User: A phenylalanine sits beside an aspartate in the middle of a helical site on my target, a hemerythrin-like domain-containing protein from Rhodospirillales.

The target sequence is: MQDGQAEMDGEHRIQVGLIAALERALEAGASADEVRALVEQLLDFTDVHFMSEMVLMRFAAYPDIGGHETEHDRLMEQLRRIQAGFDLGDSDVMMAESQVLRHLLVEHIRTHDLLFSQFMSTQAAPA

The starting minibinder is: SILAESSALYREHLIMVLKEQIRSAKENIASMEAKGYDPDDIAELKSLKKQLQELNVKVQVVKDNELHDIANELKSILRQLEALGIQVQAKNN

Predicted starting complex, target first:
Amino acid sequence: MQDGQAEMDGEHRIQVGLIAALERALEAGASADEVRALVEQLLDFTDVHFMSEMVLMRFAAYPDIGGHETEHDRLMEQLRRIQAGFDLGDSDVMMAESQVLRHLLVEHIRTHDLLFSQFMSTQAAPA
Amino acid sequence: SILAESSALYREHLIMVLKEQIRSAKENIASMEAKGYDPDDIAELKSLKKQLQELNVKVQVVKDNELHDIANELKSILRQLEALGIQVQAKNN
Repeated sequence: MQDGQAEMDGEHRIQVGLIAALERALEAGASADEVRALVEQLLDFTDVHFMSEMVLMRFAAYPDIGGHETEHDRLMEQLRRIQAGFDLGDSDVMMAESQVLRHLLVEHIRTHDLLFSQFMSTQAAPA
Repeated sequence: SILAESSALYREHLIMVLKEQIRSAKENIASMEAKGYDPDDIAELKSLKKQLQELNVKVQVVKDNELHDIANELKSILRQLEALGIQVQAKNN
């Protein structure tokens, strides 16, 4: 399904953009209020993003939903580590955990979302 | 500002997800109607309704004309899901 694939690609672009915004704010020495708002937006985005992916996968009967949920849990753990760094006022920890999240997101796109997209292609063009 | 840029991305995301979820909901409601309901449809309807209710809450805090129009369509779908949930439940009795 072309629209579903494009939607997932657009959402990951936005997630990377939100991570980059947080990183830029940390580098710029933004206020605690501004950093908190950025972290909250990233958490809210990620919750909505994963919920949307699960709905699409369930309706498509995607066989490896479990593997995708495992990757989701890894990404959520990194977000919790970023939040913990914020609670401690430790921008170095926040930056470091943000870099790990960026890496895991690239791996998420490369492996799990590509596999889901390939599965959807076989459903859209049955013989 | 950085926060303003981030808020614009967040708004773009809500629009994107809302459009996709509305399209998906319409397709799944039509599929359930076409094939007839089964016991598992109640659980699917409840899950879908919960997800759309959470999305509606997030949309209400963001002021945007495009979001307003989409939010009205979302509320219509929530009413359809409520009605379908009652109808499916009565059929199982």

How does the binder sit?

Model: Its first helix runs across target Ile14, Phe45 and Val48, while its second reaches target Val55 and Arg58. All structures here are computer models, and every binding effect is predicted from them rather than measured.

User: Give me a call on S24A with Q89V: keep, cut, or indifferent?

Model: Cut; predicted binding worsens sharply. Binder Ser24 only grazes target Phe59, and binder Gln89 has no stable contact. The variant yields no reliable pose, so the cause is unclear.

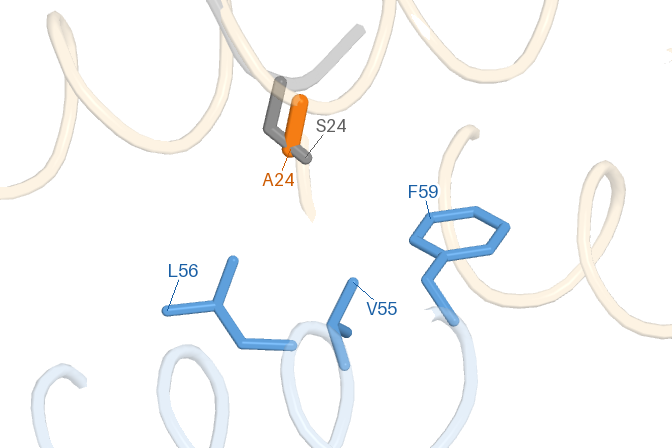
S24A near target Val55, Leu56 and Phe59, with the old side chain gray, the new one orange and target residues blue. Each close-up shows one of several predicted models, with close polar atoms joined by dashes; only those that persist from model to model count as bonds in the text.

User: Do E12M, V17M and Q21F together strengthen binding?

Model: Yes, predicted binding is much stronger. Binder Met12 gives up a salt bridge to target Arg13 but stays against Ile14, and binder Met17 only brushes the target. Binder Phe21 trades a hydrogen bond to target Ser52 for packing across Ser52, Val55 and Leu56. The pose shifts, bringing third-helix His68 and Ala71 onto target Asp44. That new seating may explain the gain, though no single replacement can claim it. This becomes the parent sequence.

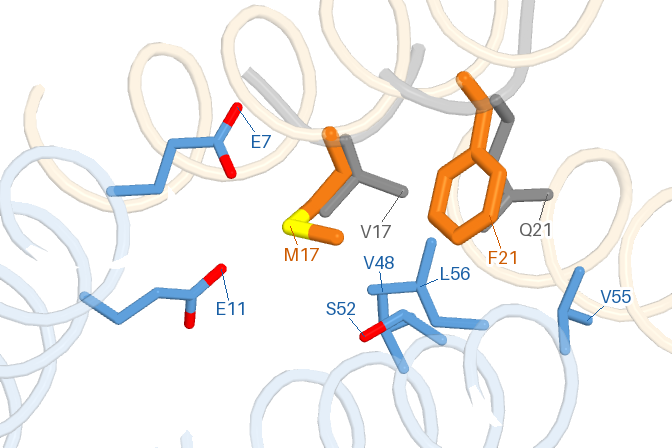
Q21F and V17M with target Glu11, Val48, Ser52, Val55 and Leu56.

User: Does Y10K with L84I disrupt association?

Model: Yes, modelled association is badly disrupted. Binder Tyr10 covers target Leu18, Gln41, Asp44 and Phe45, whereas lysine offers only a salt bridge to Asp44. Binder Ile84 also loses the leucine's contact with target Phe59. An exposed ion pair may be poor compensation for that nonpolar packing.

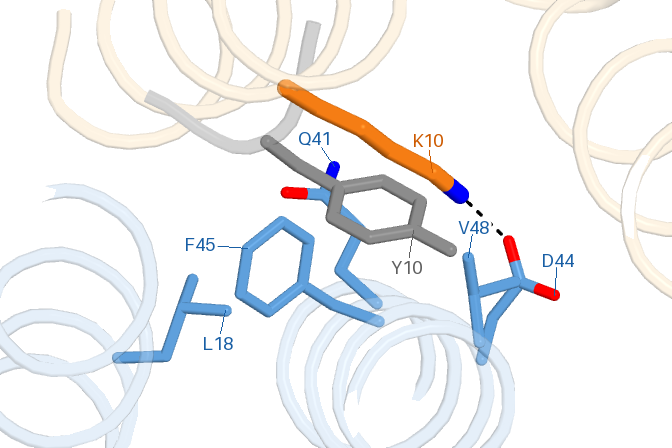
Y10K with target Leu18, Gln41, Asp44 and Phe45.

User: What is your call on L74N, L78I and E82D?

Model: Cut; expected binding falls steeply. Binder Asn74 nearly loses the leucine's hold on target Val48. Binder Ile78 keeps target Met51 but leaves Ser52 and Val55, while the shorter Asp82 still pairs with target Arg58. Thinner hydrophobic packing under the third helix is a plausible cause.

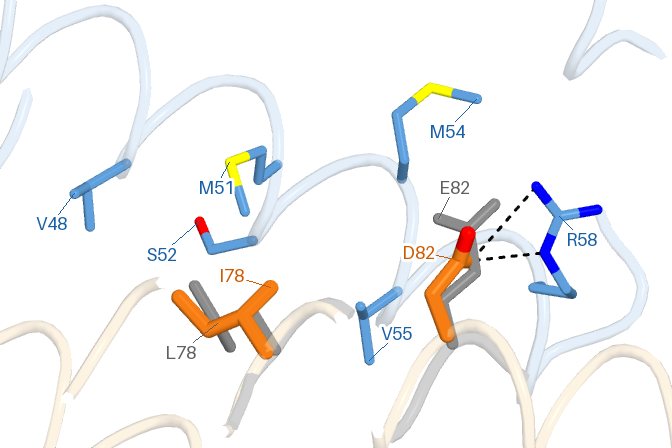
L78I and E82D with target Met51, Ser52, Met54, Val55 and Arg58.

User: Does S6I with K75S strengthen binding?

Model: No, predicted binding gets far weaker. Binder Ile6 touches target Leu18 but cannot make the serine's hydrogen bond to Gln41. Binder Lys75 bridges target Asp44 and Asp47 and lies along Val48 and Met51; serine manages only a hydrogen bond to Asp47. Either loss could matter.

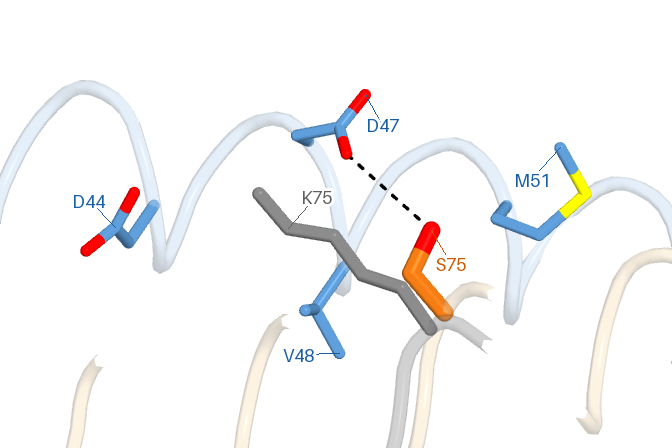
K75S with target Asp44, Asp47, Val48 and Met51.

User: Do E5A, S6L and H13I disrupt association?

Model: Yes, association weakens in the model. Binder Ala5 drops the salt bridge to target Arg24, while binder Ile13 keeps the histidine's contacts with target Ile14 and Phe45. Binder Leu6 meets target Glu34 and Leu38, bonding to Gln41 only through backbone. Binder Ile2 leaves target Ala21, Arg24 and Ala25, so bulk at position 6 may unseat the helix tip.

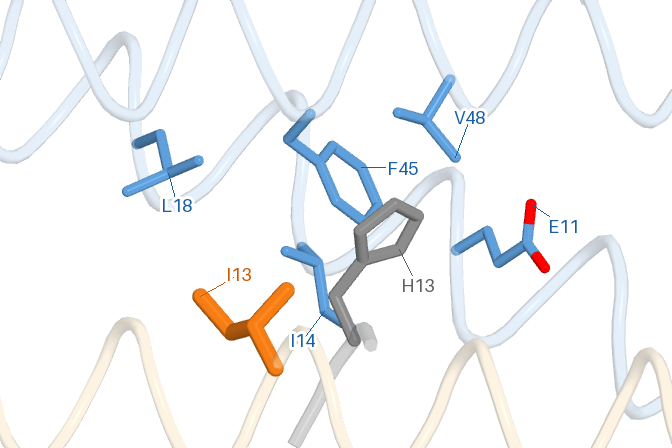
H13I with target Glu11, Ile14 and Phe45.

User: Keep, cut, or indifferent on Y10L with F21Q?

Model: Keep; predicted binding improves. Binder Leu10 touches less than tyrosine does, retaining target Gln41 and Phe45. The restored binder Gln21 hydrogen-bonds to the backbone of target Ser52 and rests on Val55. Binder Ile2 and Leu9 gain target Leu38 and Ile14 respectively, so the smaller side chains may let the first helix settle. This is the new parent sequence.

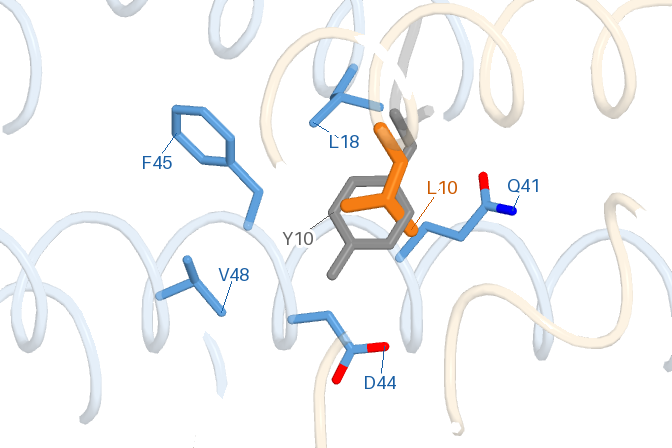
Y10L with target Leu18, Gln41, Asp44 and Phe45.

User: Do M17V, V57E and Q89N strengthen binding?

Model: No, computed binding stays about the same, so the parent sequence stands. Binder Val17 loses target Glu11 but keeps Val48 and Ser52, which may suffice. Binder position 57 stays off the interface, and Asn89 moves a hydrogen bond from the backbone of target Phe59 to that of Arg58.

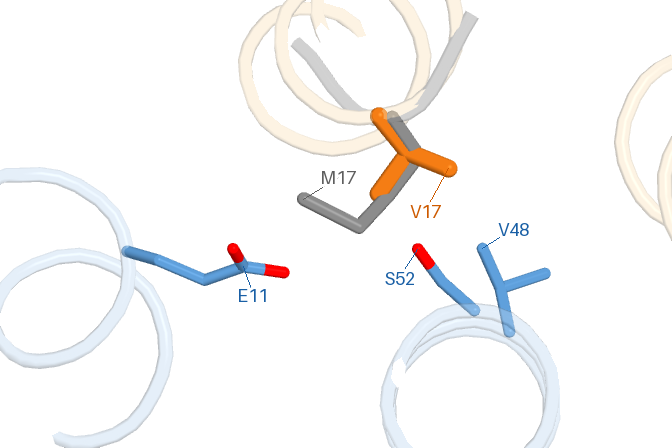
M17V with target Glu11, Val48 and Ser52.

User: Does Q21E with G85E disrupt association?

Model: Yes, predicted association suffers severely. Binder Glu21 abandons target Ser52 and Val55 for a salt bridge with Arg58, and binder Glu85 finds no lasting partner. The pose shifts. Glutamate cannot donate a hydrogen bond to a backbone carbonyl as glutamine can, and its charge may draw the helix out of register.

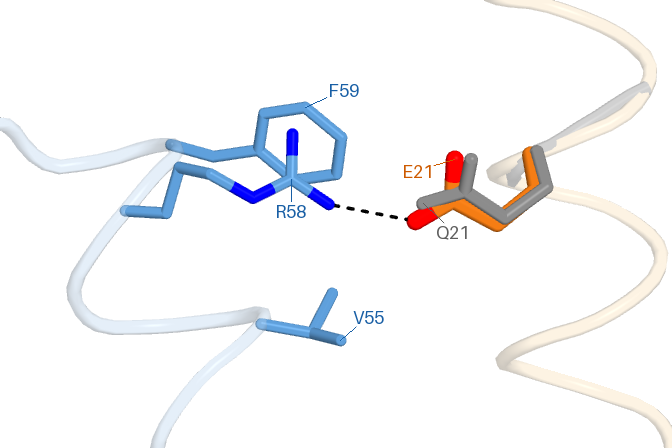
Q21E with target Val55, Arg58 and Phe59, the old binder overlaid on the new pose.

User: Give me a call on H13F with G85A.

Model: Indifferent; predicted binding is flat. Binder Phe13 loses the histidine's hydrogen bonds to target Glu11 and the Phe45 backbone, yet still fills the space among Ile14, Phe45, Val48 and His49. Binder Ala85 sits more closely against target Arg58 and Phe59 than glycine does. Ring shape may count for more than polarity at position 13.

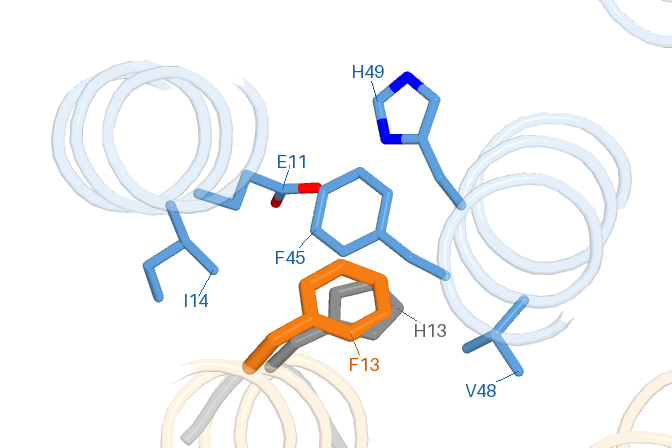
H13F with target Glu11, Ile14, Phe45, Val48 and His49.

User: Do L10S, E20K and K75V strengthen binding?

Model: No, expected binding hardly changes. Binder Ser10 loses target Phe45, and binder Val75 gives up the aspartate salt bridges while still touching target Asp47 and Val48. Binder Lys20 removes a like-charge encounter with target Glu7 and pairs with Glu53. Gains may offset losses, but those bridges at position 75 appear dispensable in this combination.

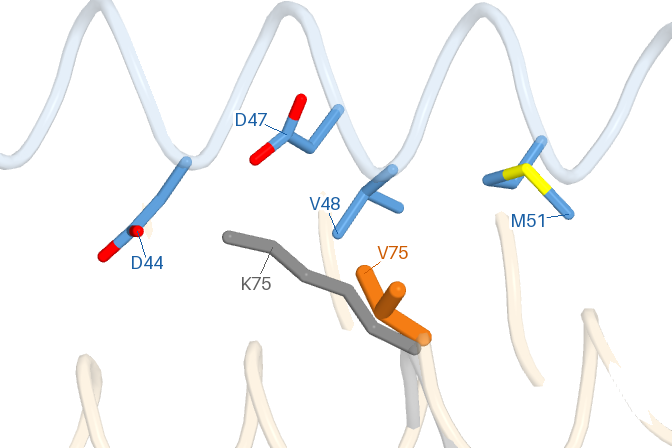
K75V with target Asp44, Asp47, Val48 and Met51.

User: Does H13F with Q89N disrupt association?

Model: No, modelled association is essentially unaffected. Binder Phe13 again preserves the histidine's packing, and binder Asn89 again bonds to the backbone of target Arg58. Both look like tolerated alternatives, and neither is carried forward.

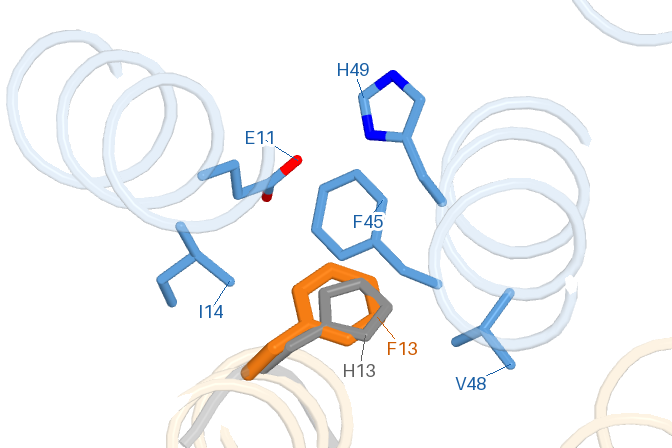
H13F among target Ile14, Phe45, Val48 and His49.

User: Keep, cut, or indifferent on M32W, L78M and R79E?

Model: Cut; predicted binding worsens greatly. Binder Trp32 gains a firmer contact with target Phe59, but binder Leu84 loses its own. Binder Met78 no longer reaches target Val55, and binder Glu79 touches target Met51 as arginine does. Tryptophan may displace the third helix, or leucine may simply fit position 78 better.

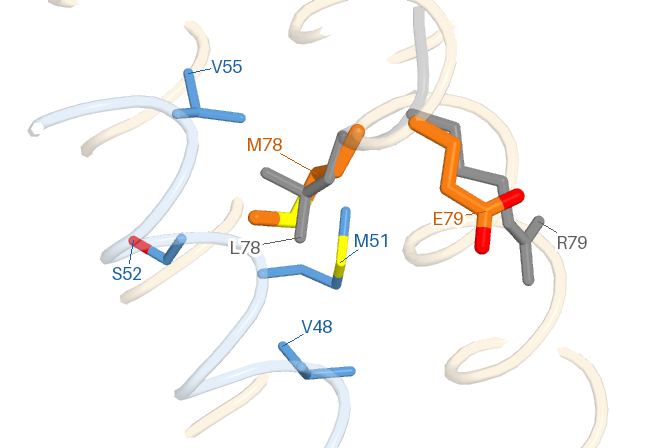
L78M and R79E with target Val48, Met51, Ser52 and Val55.

User: Does M17V with Q89P strengthen binding?

Model: No, computed binding gets weaker. The pose shifts, with binder Val17 moving from target Val48 to Met51. Binder Pro89 also lands on target Met51, losing the hydrogen bond to the Phe59 backbone. Since M17V is tolerated in an earlier variant, the helix-breaking proline is the likelier cause.

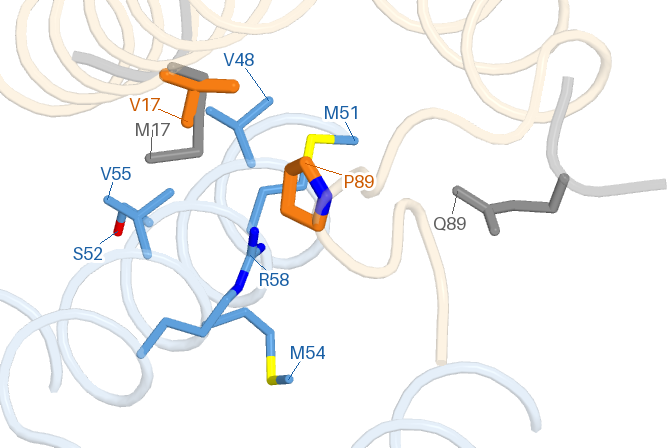
M17V and Q89P with target Val48, Met51, Ser52 and Arg58, the old binder overlaid on the new pose.

User: Do L3V, E20Q and I86E disrupt association?

Model: No, predicted association is about level. Binder Val3 loses target Ala37 but keeps Glu34 and Leu38. Binder Gln20 turns a likely repulsion with target Glu7 into a hydrogen bond, and binder Glu86 lies against target Arg58 as isoleucine does. These small trades may cancel.

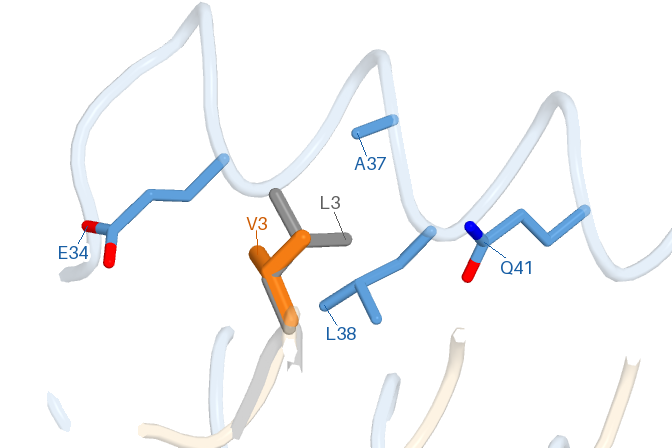
L3V with target Glu34, Ala37 and Leu38.

User: What is your call on G85Y with I86D?

Model: Cut; expected binding drops heavily. Binder Tyr85 presses against target Arg58 and Phe59 and bonds to the Arg58 backbone, while binder Asp86 adds a salt bridge to that arginine. Yet the pose shifts, and binder Ile2 leaves target Ala21, Arg24 and Ala25. Tyrosine may be too bulky where glycine and alanine fit.

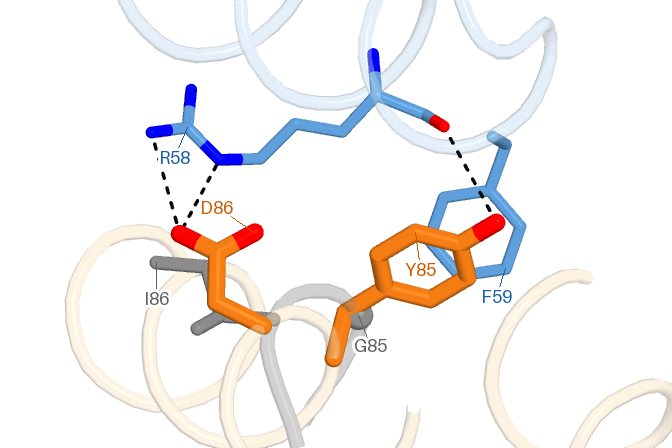
G85Y and I86D with target Arg58 and Phe59.

User: Does E5V with R79M strengthen binding?

Model: No, predicted binding stays much the same. Binder Val5 forfeits the salt bridge to target Arg24, and binder Met79 keeps the arginine's contact with target Met51. Neither charge seems essential.

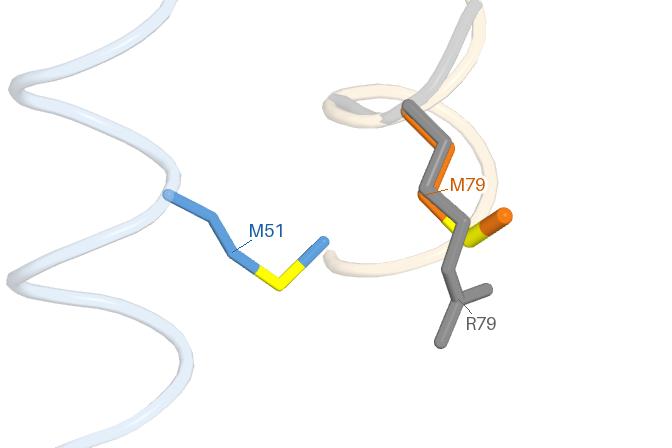
R79M with target Met51.

User: Which design ranks best overall?

Model: The parent sequence carrying Y10L, E12M and V17M, with Gln21 restored. It has a confidently modelled interface and is predicted to bind far better than the start.

Its sequence is: SILAESSALLRMHLIMMLKEQIRSAKENIASMEAKGYDPDDIAELKSLKKQLQELNVKVQVVKDNELHDIANELKSILRQLEALGIQVQAKNN

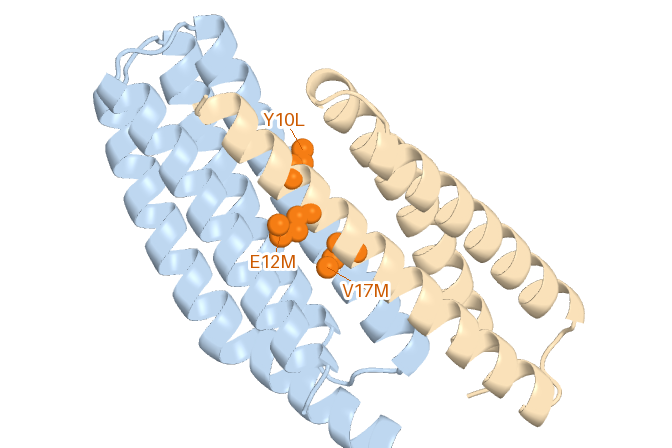
The whole final complex, with the target pale blue, the binder pale orange and side chains that differ from the start as orange spheres.

User: What does this target want from a binder?

Model: The predictions favor two helices sharing a largely nonpolar strip, though grouped replacements make each preference an inference. On the binder's first helix, Ile2 and Leu3 cover target Leu38, small polar Ser6 and Ser7 bond to target Gln41, and Leu9 and Met12 meet target Ile14. Around target Phe45 and Val48, the models favor leucine at binder position 10, a histidine or phenylalanine ring at 13, and methionine or valine at 17. Neutral Gln21 suits target Ser52 and Val55.

On the binder's third helix, they favor leucines at 74, 78 and 84 against target Val48, Met51, Val55 and Phe59, glutamate at 82 beside target Arg58, and a small residue at 85. Binder positions 5, 20 and 79 allow some latitude.

The predictions disfavor variants with bulk at binder positions 6, 32 or 85, lysine at 10, glutamate at 21, serine at 75 or proline at 89. Above all, they argue against gaining a salt bridge at the cost of packing or of the helices' seating.